Mutating a two-helix minibinder against the Vtc4 SPX domain

The target is the SPX domain of vacuolar transporter chaperone complex subunit 4 (Vtc4) from Saccharomyces cerevisiae. Its site is a long, mostly helical surface of hydrophobic, polar and charged residues, along which a 75-residue minibinder lays two helices. All structures and binding outcomes here come from computation, not experiment.

Target sequence: MKFGEHLSKSLIRQYSYYYISYDDLKTELEDNLSKNNGQWTQELETDFLESLEIELDKVYTFCKVKHSEVFRRVKEVQEQVQHTVRLLDSNNPPTQLDFEILEEELSDIIADVHDLAKFSRLNYTGFQKIIKKHDKKTGFILKPVFQV

Starting binder: SRLEKVKKVLEEMIESYKEALRRLEAAKEAAKEAGGIPPDILVKIIDAVMKQVREQKKKDKEFLELVKTLIKERQ

Each mutant is made from the best binder so far, the incumbent, and compared with it. The first, Y17→H with R23→L and L24→I, is predicted to bind more loosely than the start. In helix 1, Y17 originally lies against target H67 and F71, R23 hydrogen-bonds to target Q78, and L24 touches target V74. The mutant sits differently, with H17 on target Y124 and the other two largely disengaged. No single mutation can be blamed.

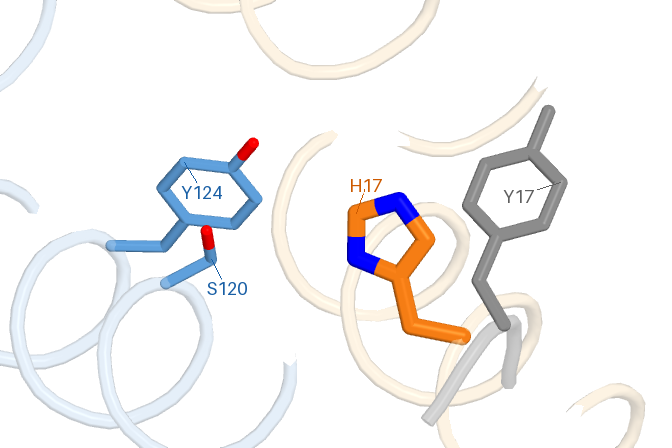
Y17→H near target S120 and Y124, with the old binder laid onto the new pose (old side chain gray, new orange, target residues blue). Here and below, any dashes link polar atoms that lie close in one sampled model; the text follows the consensus of the predictions, so the two can differ.

The binder bearing Q52→E is predicted to perform like the incumbent. Both side chains rest on target V113 from helix 2, so the added charge appears tolerated. Ties are not carried forward.

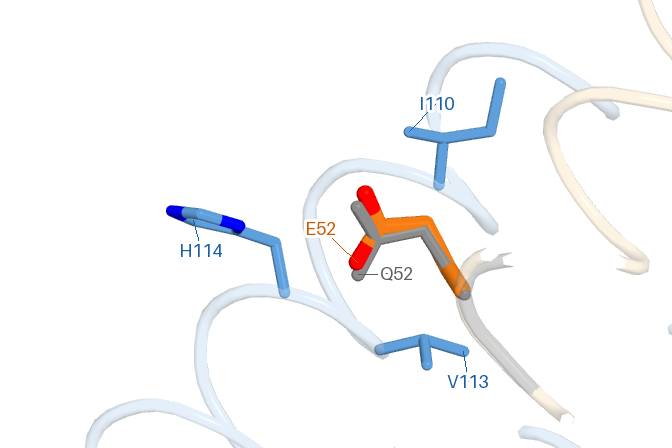
Q52→E with target I110, V113 and H114.

If L10→I, Y17→S and P39→Q were made, predicted binding would be severely compromised. The pose changes: position 10 moves from target Y60 to Q128, and position 17 from target H67 and F71 to R121, while Q39 keeps target F99 and adds V85. Both mutants lacking Y17 have shifted, suggesting that its ring helps seat the binder.

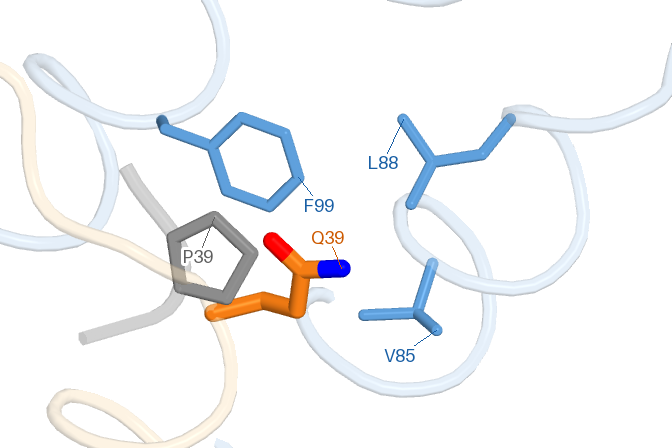
P39→Q with target V85, L88 and F99.

What S16→I does to modelled binding is weaken it greatly. Serine in helix 1 touches target H67, whereas isoleucine finds no stable partner in an altered pose. A larger, branched side chain probably does not fit here.

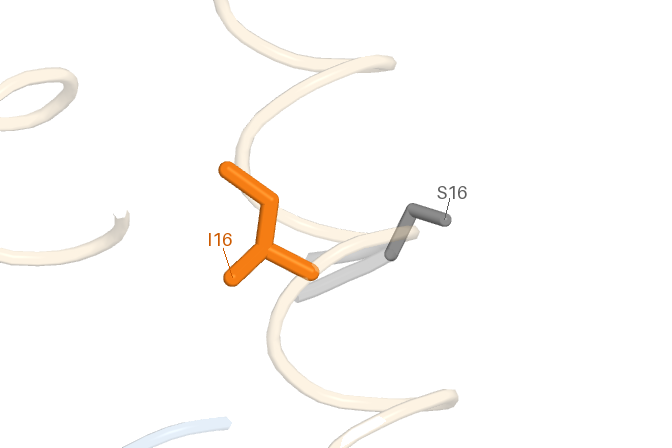
S16→I, with the old binder laid onto the new pose and no target residue close enough to draw.

The I45→K mutant is predicted to bind more tightly and becomes the incumbent. Isoleucine in helix 2 lies against target E103 and L106. Lysine retains target L106 and hydrogen-bonds to S107. Its hydrocarbon stem and polar tip plausibly suit this boundary between greasy and polar surface.

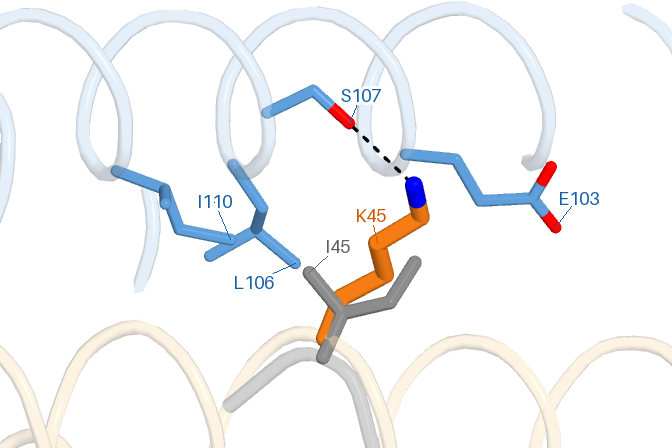
I45→K with target E103, L106, S107 and I110.

The binder bearing R2→V, M13→H and V49→I is expected to match the incumbent. V2 gives up a salt bridge to target E50, H13 keeps target C63 and H67 but loses Y60 and K64, and I49 stays on target I109 and I110. Gains elsewhere, including a hydrogen bond from binder K5 to target T61, may compensate.

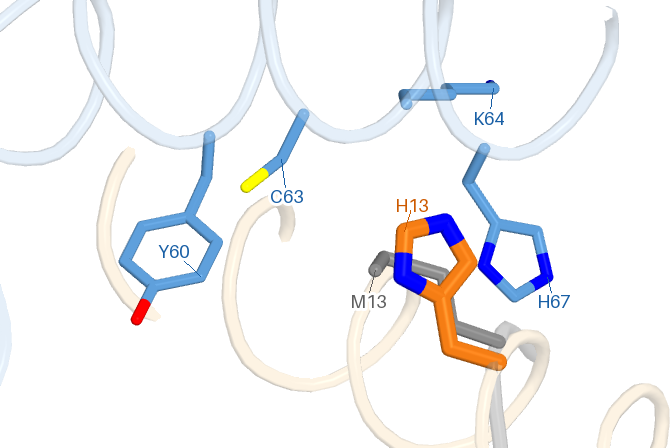
M13→H with target Y60, C63, K64 and H67.

If V6→I and V49→I were made, predicted binding would be essentially untouched. I6 keeps target L56 and D57 while losing Y60, and I49 meets target L106, I109 and I110 as valine does. Both positions seem to have room for an extra carbon.

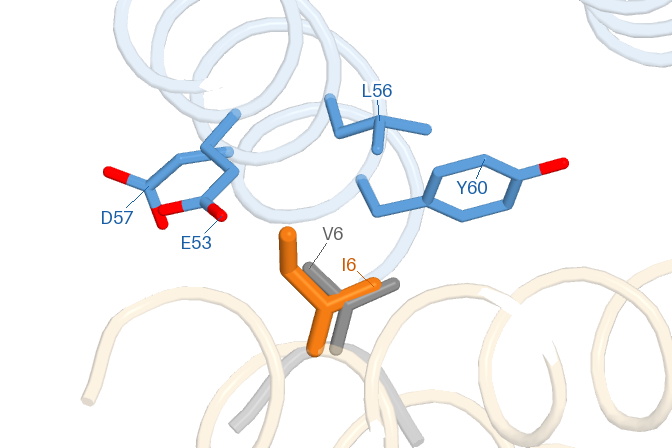
V6→I with target E53, L56, D57 and Y60.

What V9→L and R23→S do to computed binding is leave it about as it is. L9 retains target K64 but not Y60. S23 still touches target Q78, without arginine's hydrogen bond to it or salt bridge to target E79, so those polar links appear dispensable.

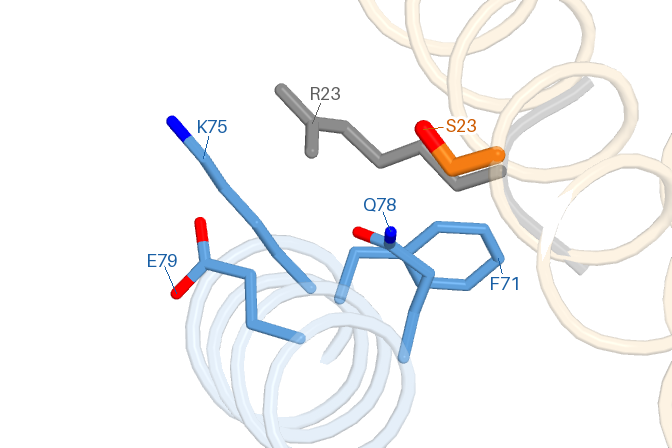
R23→S with target F71, K75, Q78 and E79.

The mutant with R23→L and A27→Q is predicted to bind far more loosely. L23 lies against target K75 and Q78 without the polar links, and Q27 touches target Q78 and V81 as alanine does. Since serine sheds the same links harmlessly, crowding at position 27 or a poorly suited leucine at 23 may be responsible. The contacts do not settle it.

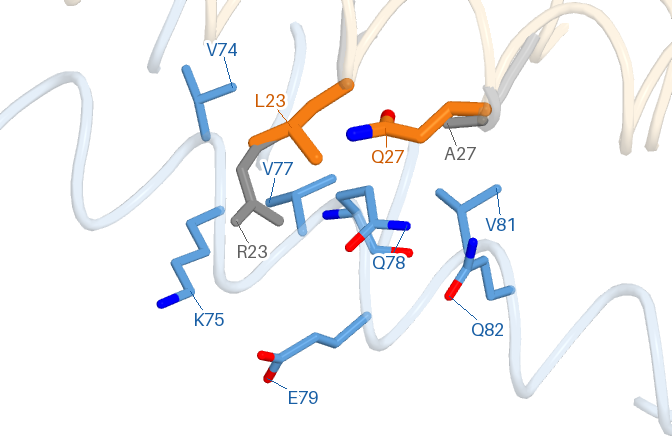
R23→L and A27→Q with target residues including K75, Q78, E79 and V81.

The binder bearing R2→H performs like the incumbent in the predictions. At the start of helix 1, it trades the salt bridge with target E50 for a hydrogen bond to target D57. This acidic patch apparently does not require arginine.

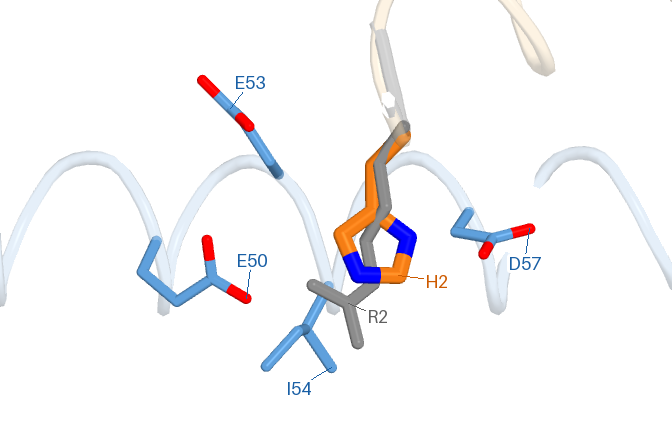
R2→H with target E50, E53, I54 and D57.

If M13→Y, Q52→L and F63→Y were made, binding would be expected to suffer. Y13 adds hydrogen bonds to the target backbone at Y60 and K64, and L52 exchanges target H114 for I110. Y63 stays among target L56, Y60, Y124 and F127 and gains hydrogen bonds too. These contacts do not explain the loss, although burying hydroxyl groups can cost more than their bonds repay.

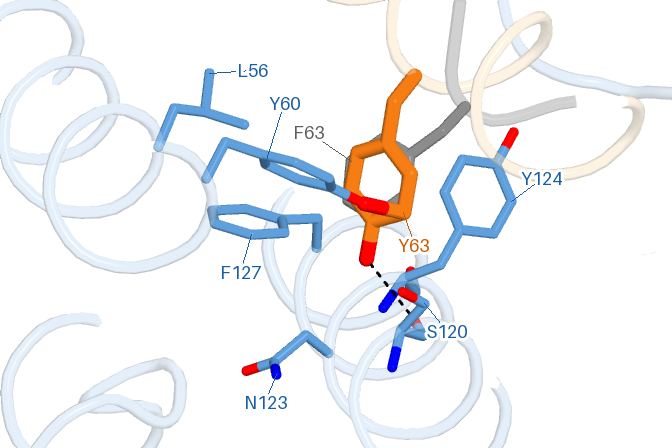
F63→Y with target L56, Y60, S120, N123, Y124 and F127.

What L3→S, S16→W and V49→Y do to predicted binding is weaken it sharply. In the incumbent, L3 touches target E53, S16 hydrogen-bonds to target H67, and V49 sits against target L106, I109 and I110. The mutant cannot be placed reliably, so its contacts are unknown. Bulk at position 16 is again a suspect, though the other mutations may contribute.

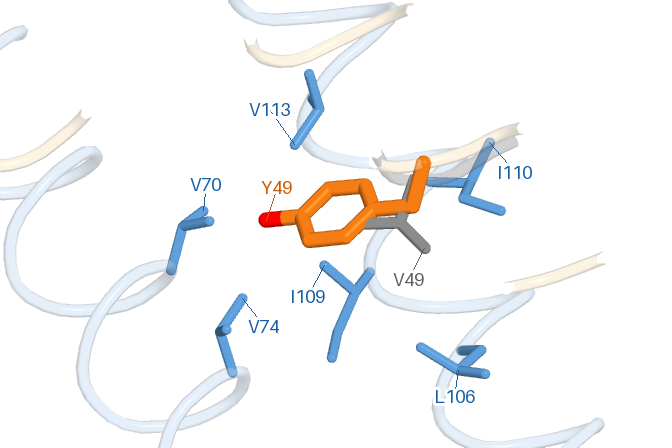
V49→Y with target V70, V74, L106, I109, I110 and V113.

The mutant with A48→G and E62→L, both in helix 2, is predicted to bind slightly more tightly and becomes the incumbent. Glycine only grazes target I110, on which alanine rests. L62 lies against target Y124 as glutamate does, and a hydrophobic side chain may suit that ring better, but neither mutation is tested alone.

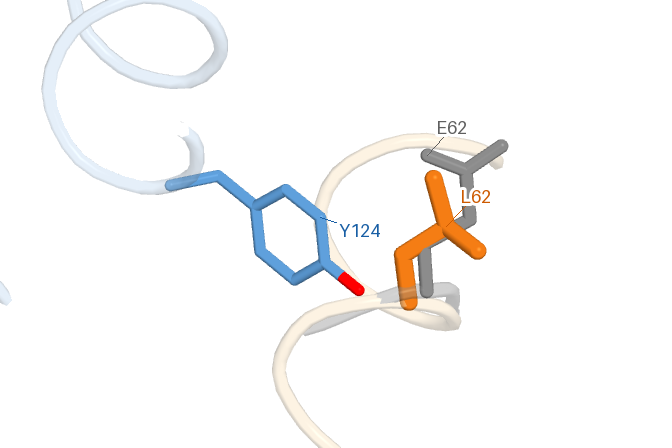
E62→L with target Y124.

The binder bearing L10→I, M13→S and K59→W is predicted to outperform the incumbent, and replaces it. I10 keeps target Y60, while S13 retains target H67 but releases C63 and K64. In helix 2, K59 holds a positive charge near target R121. Tryptophan removes that charge and extends the contact from target S120 and R121 to A117 and Y124. Less repulsion and broader packing could explain the gain, though the credit belongs to the trio.

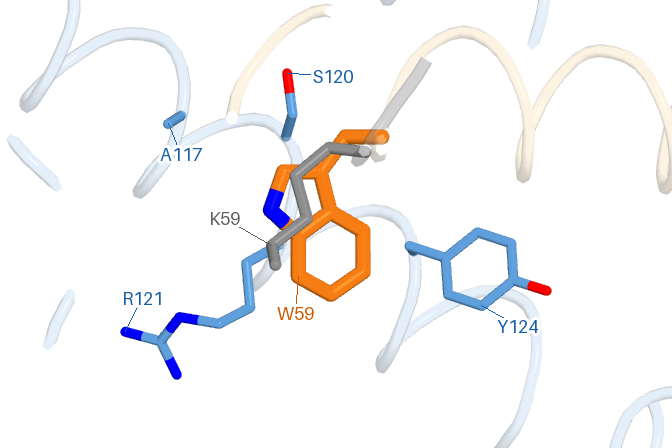
K59→W with target A117, S120, R121 and Y124.

If P39→F, K45→E and F63→L were made, modelled binding would hardly change. F39 reaches beyond target F99 to T84, V85 and L88, perhaps offsetting L63, which keeps only target Y60 from phenylalanine's aromatic pocket. E45 preserves the contact with target L106 and the hydrogen bond to S107, suggesting that these matter more than the sign of the charge.

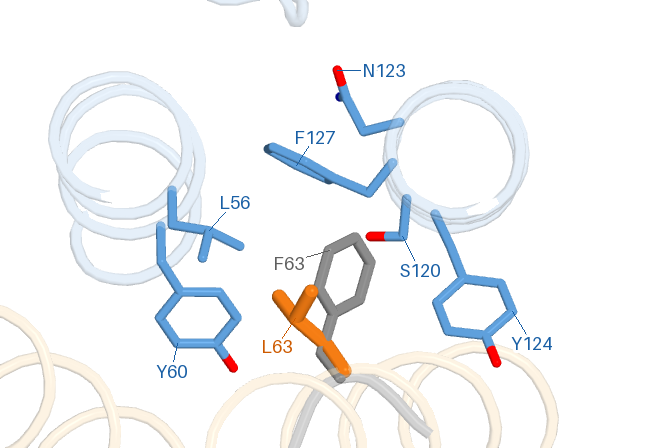
F63→L with target L56, Y60, S120, N123, Y124 and F127.

What V49→M does to predicted binding is leave it much the same. Methionine covers target L106, I109 and I110 just as valine does, so this hydrophobic patch seems to accept several nonaromatic shapes.

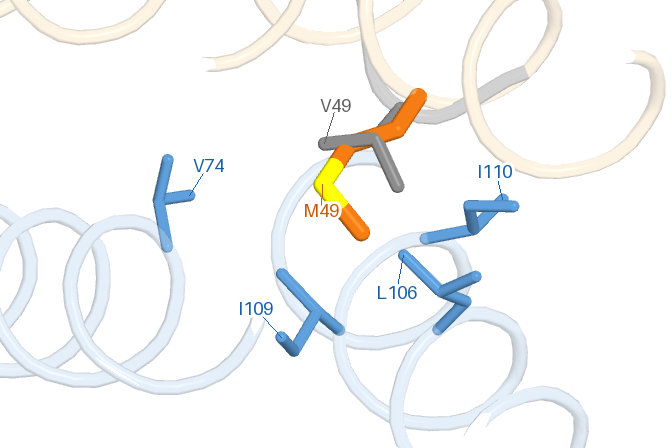
V49→M with target V74, L106, I109 and I110.

The best design therefore carries L10→I, M13→S, I45→K, A48→G, K59→W and E62→L. It is predicted to bind far better than the start, with a confidently modelled interface.

Final binder: SRLEKVKKVIEESIESYKEALRRLEAAKEAAKEAGGIPPDILVKKIDGVMKQVREQKKWDKLFLELVKTLIKERQ

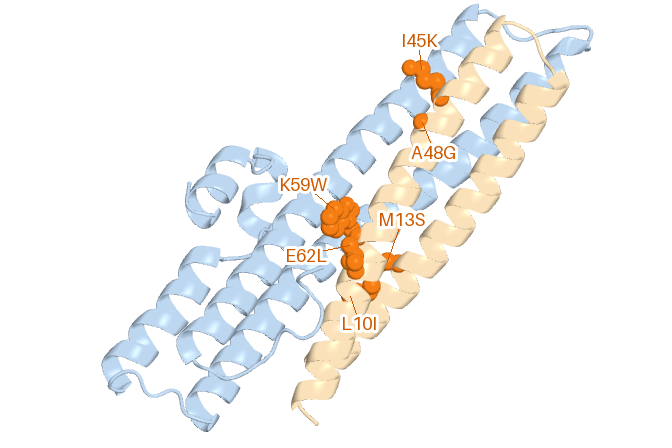
The final complex, with the target pale blue, the binder pale orange and side chains that differ from the start as orange spheres.

Against this target, the predictions favor a hydrophobic face on helix 2: binder L42, I46 and V49 along target F99, L102, L106, I109 and I110, then W59, L62 and F63 around target Y124. Binder position 45 appears to want a long side chain whose polar tip reaches target S107, and position 59 a broad, uncharged one beside target R121. On helix 1, they favor a small residue at 16 and tyrosine at 17 near target H67, and more tentatively alanine at 27. Binder positions 2 and 52 tolerate some variation, and 49 accepts valine, isoleucine or methionine. The clearest thing to avoid is bulk at 16. On the weaker evidence of combined mutations, the predictions also disfavor replacing Y17, pairing leucine at 23 with glutamine at 27, and putting tyrosine at 13, 49 or 63.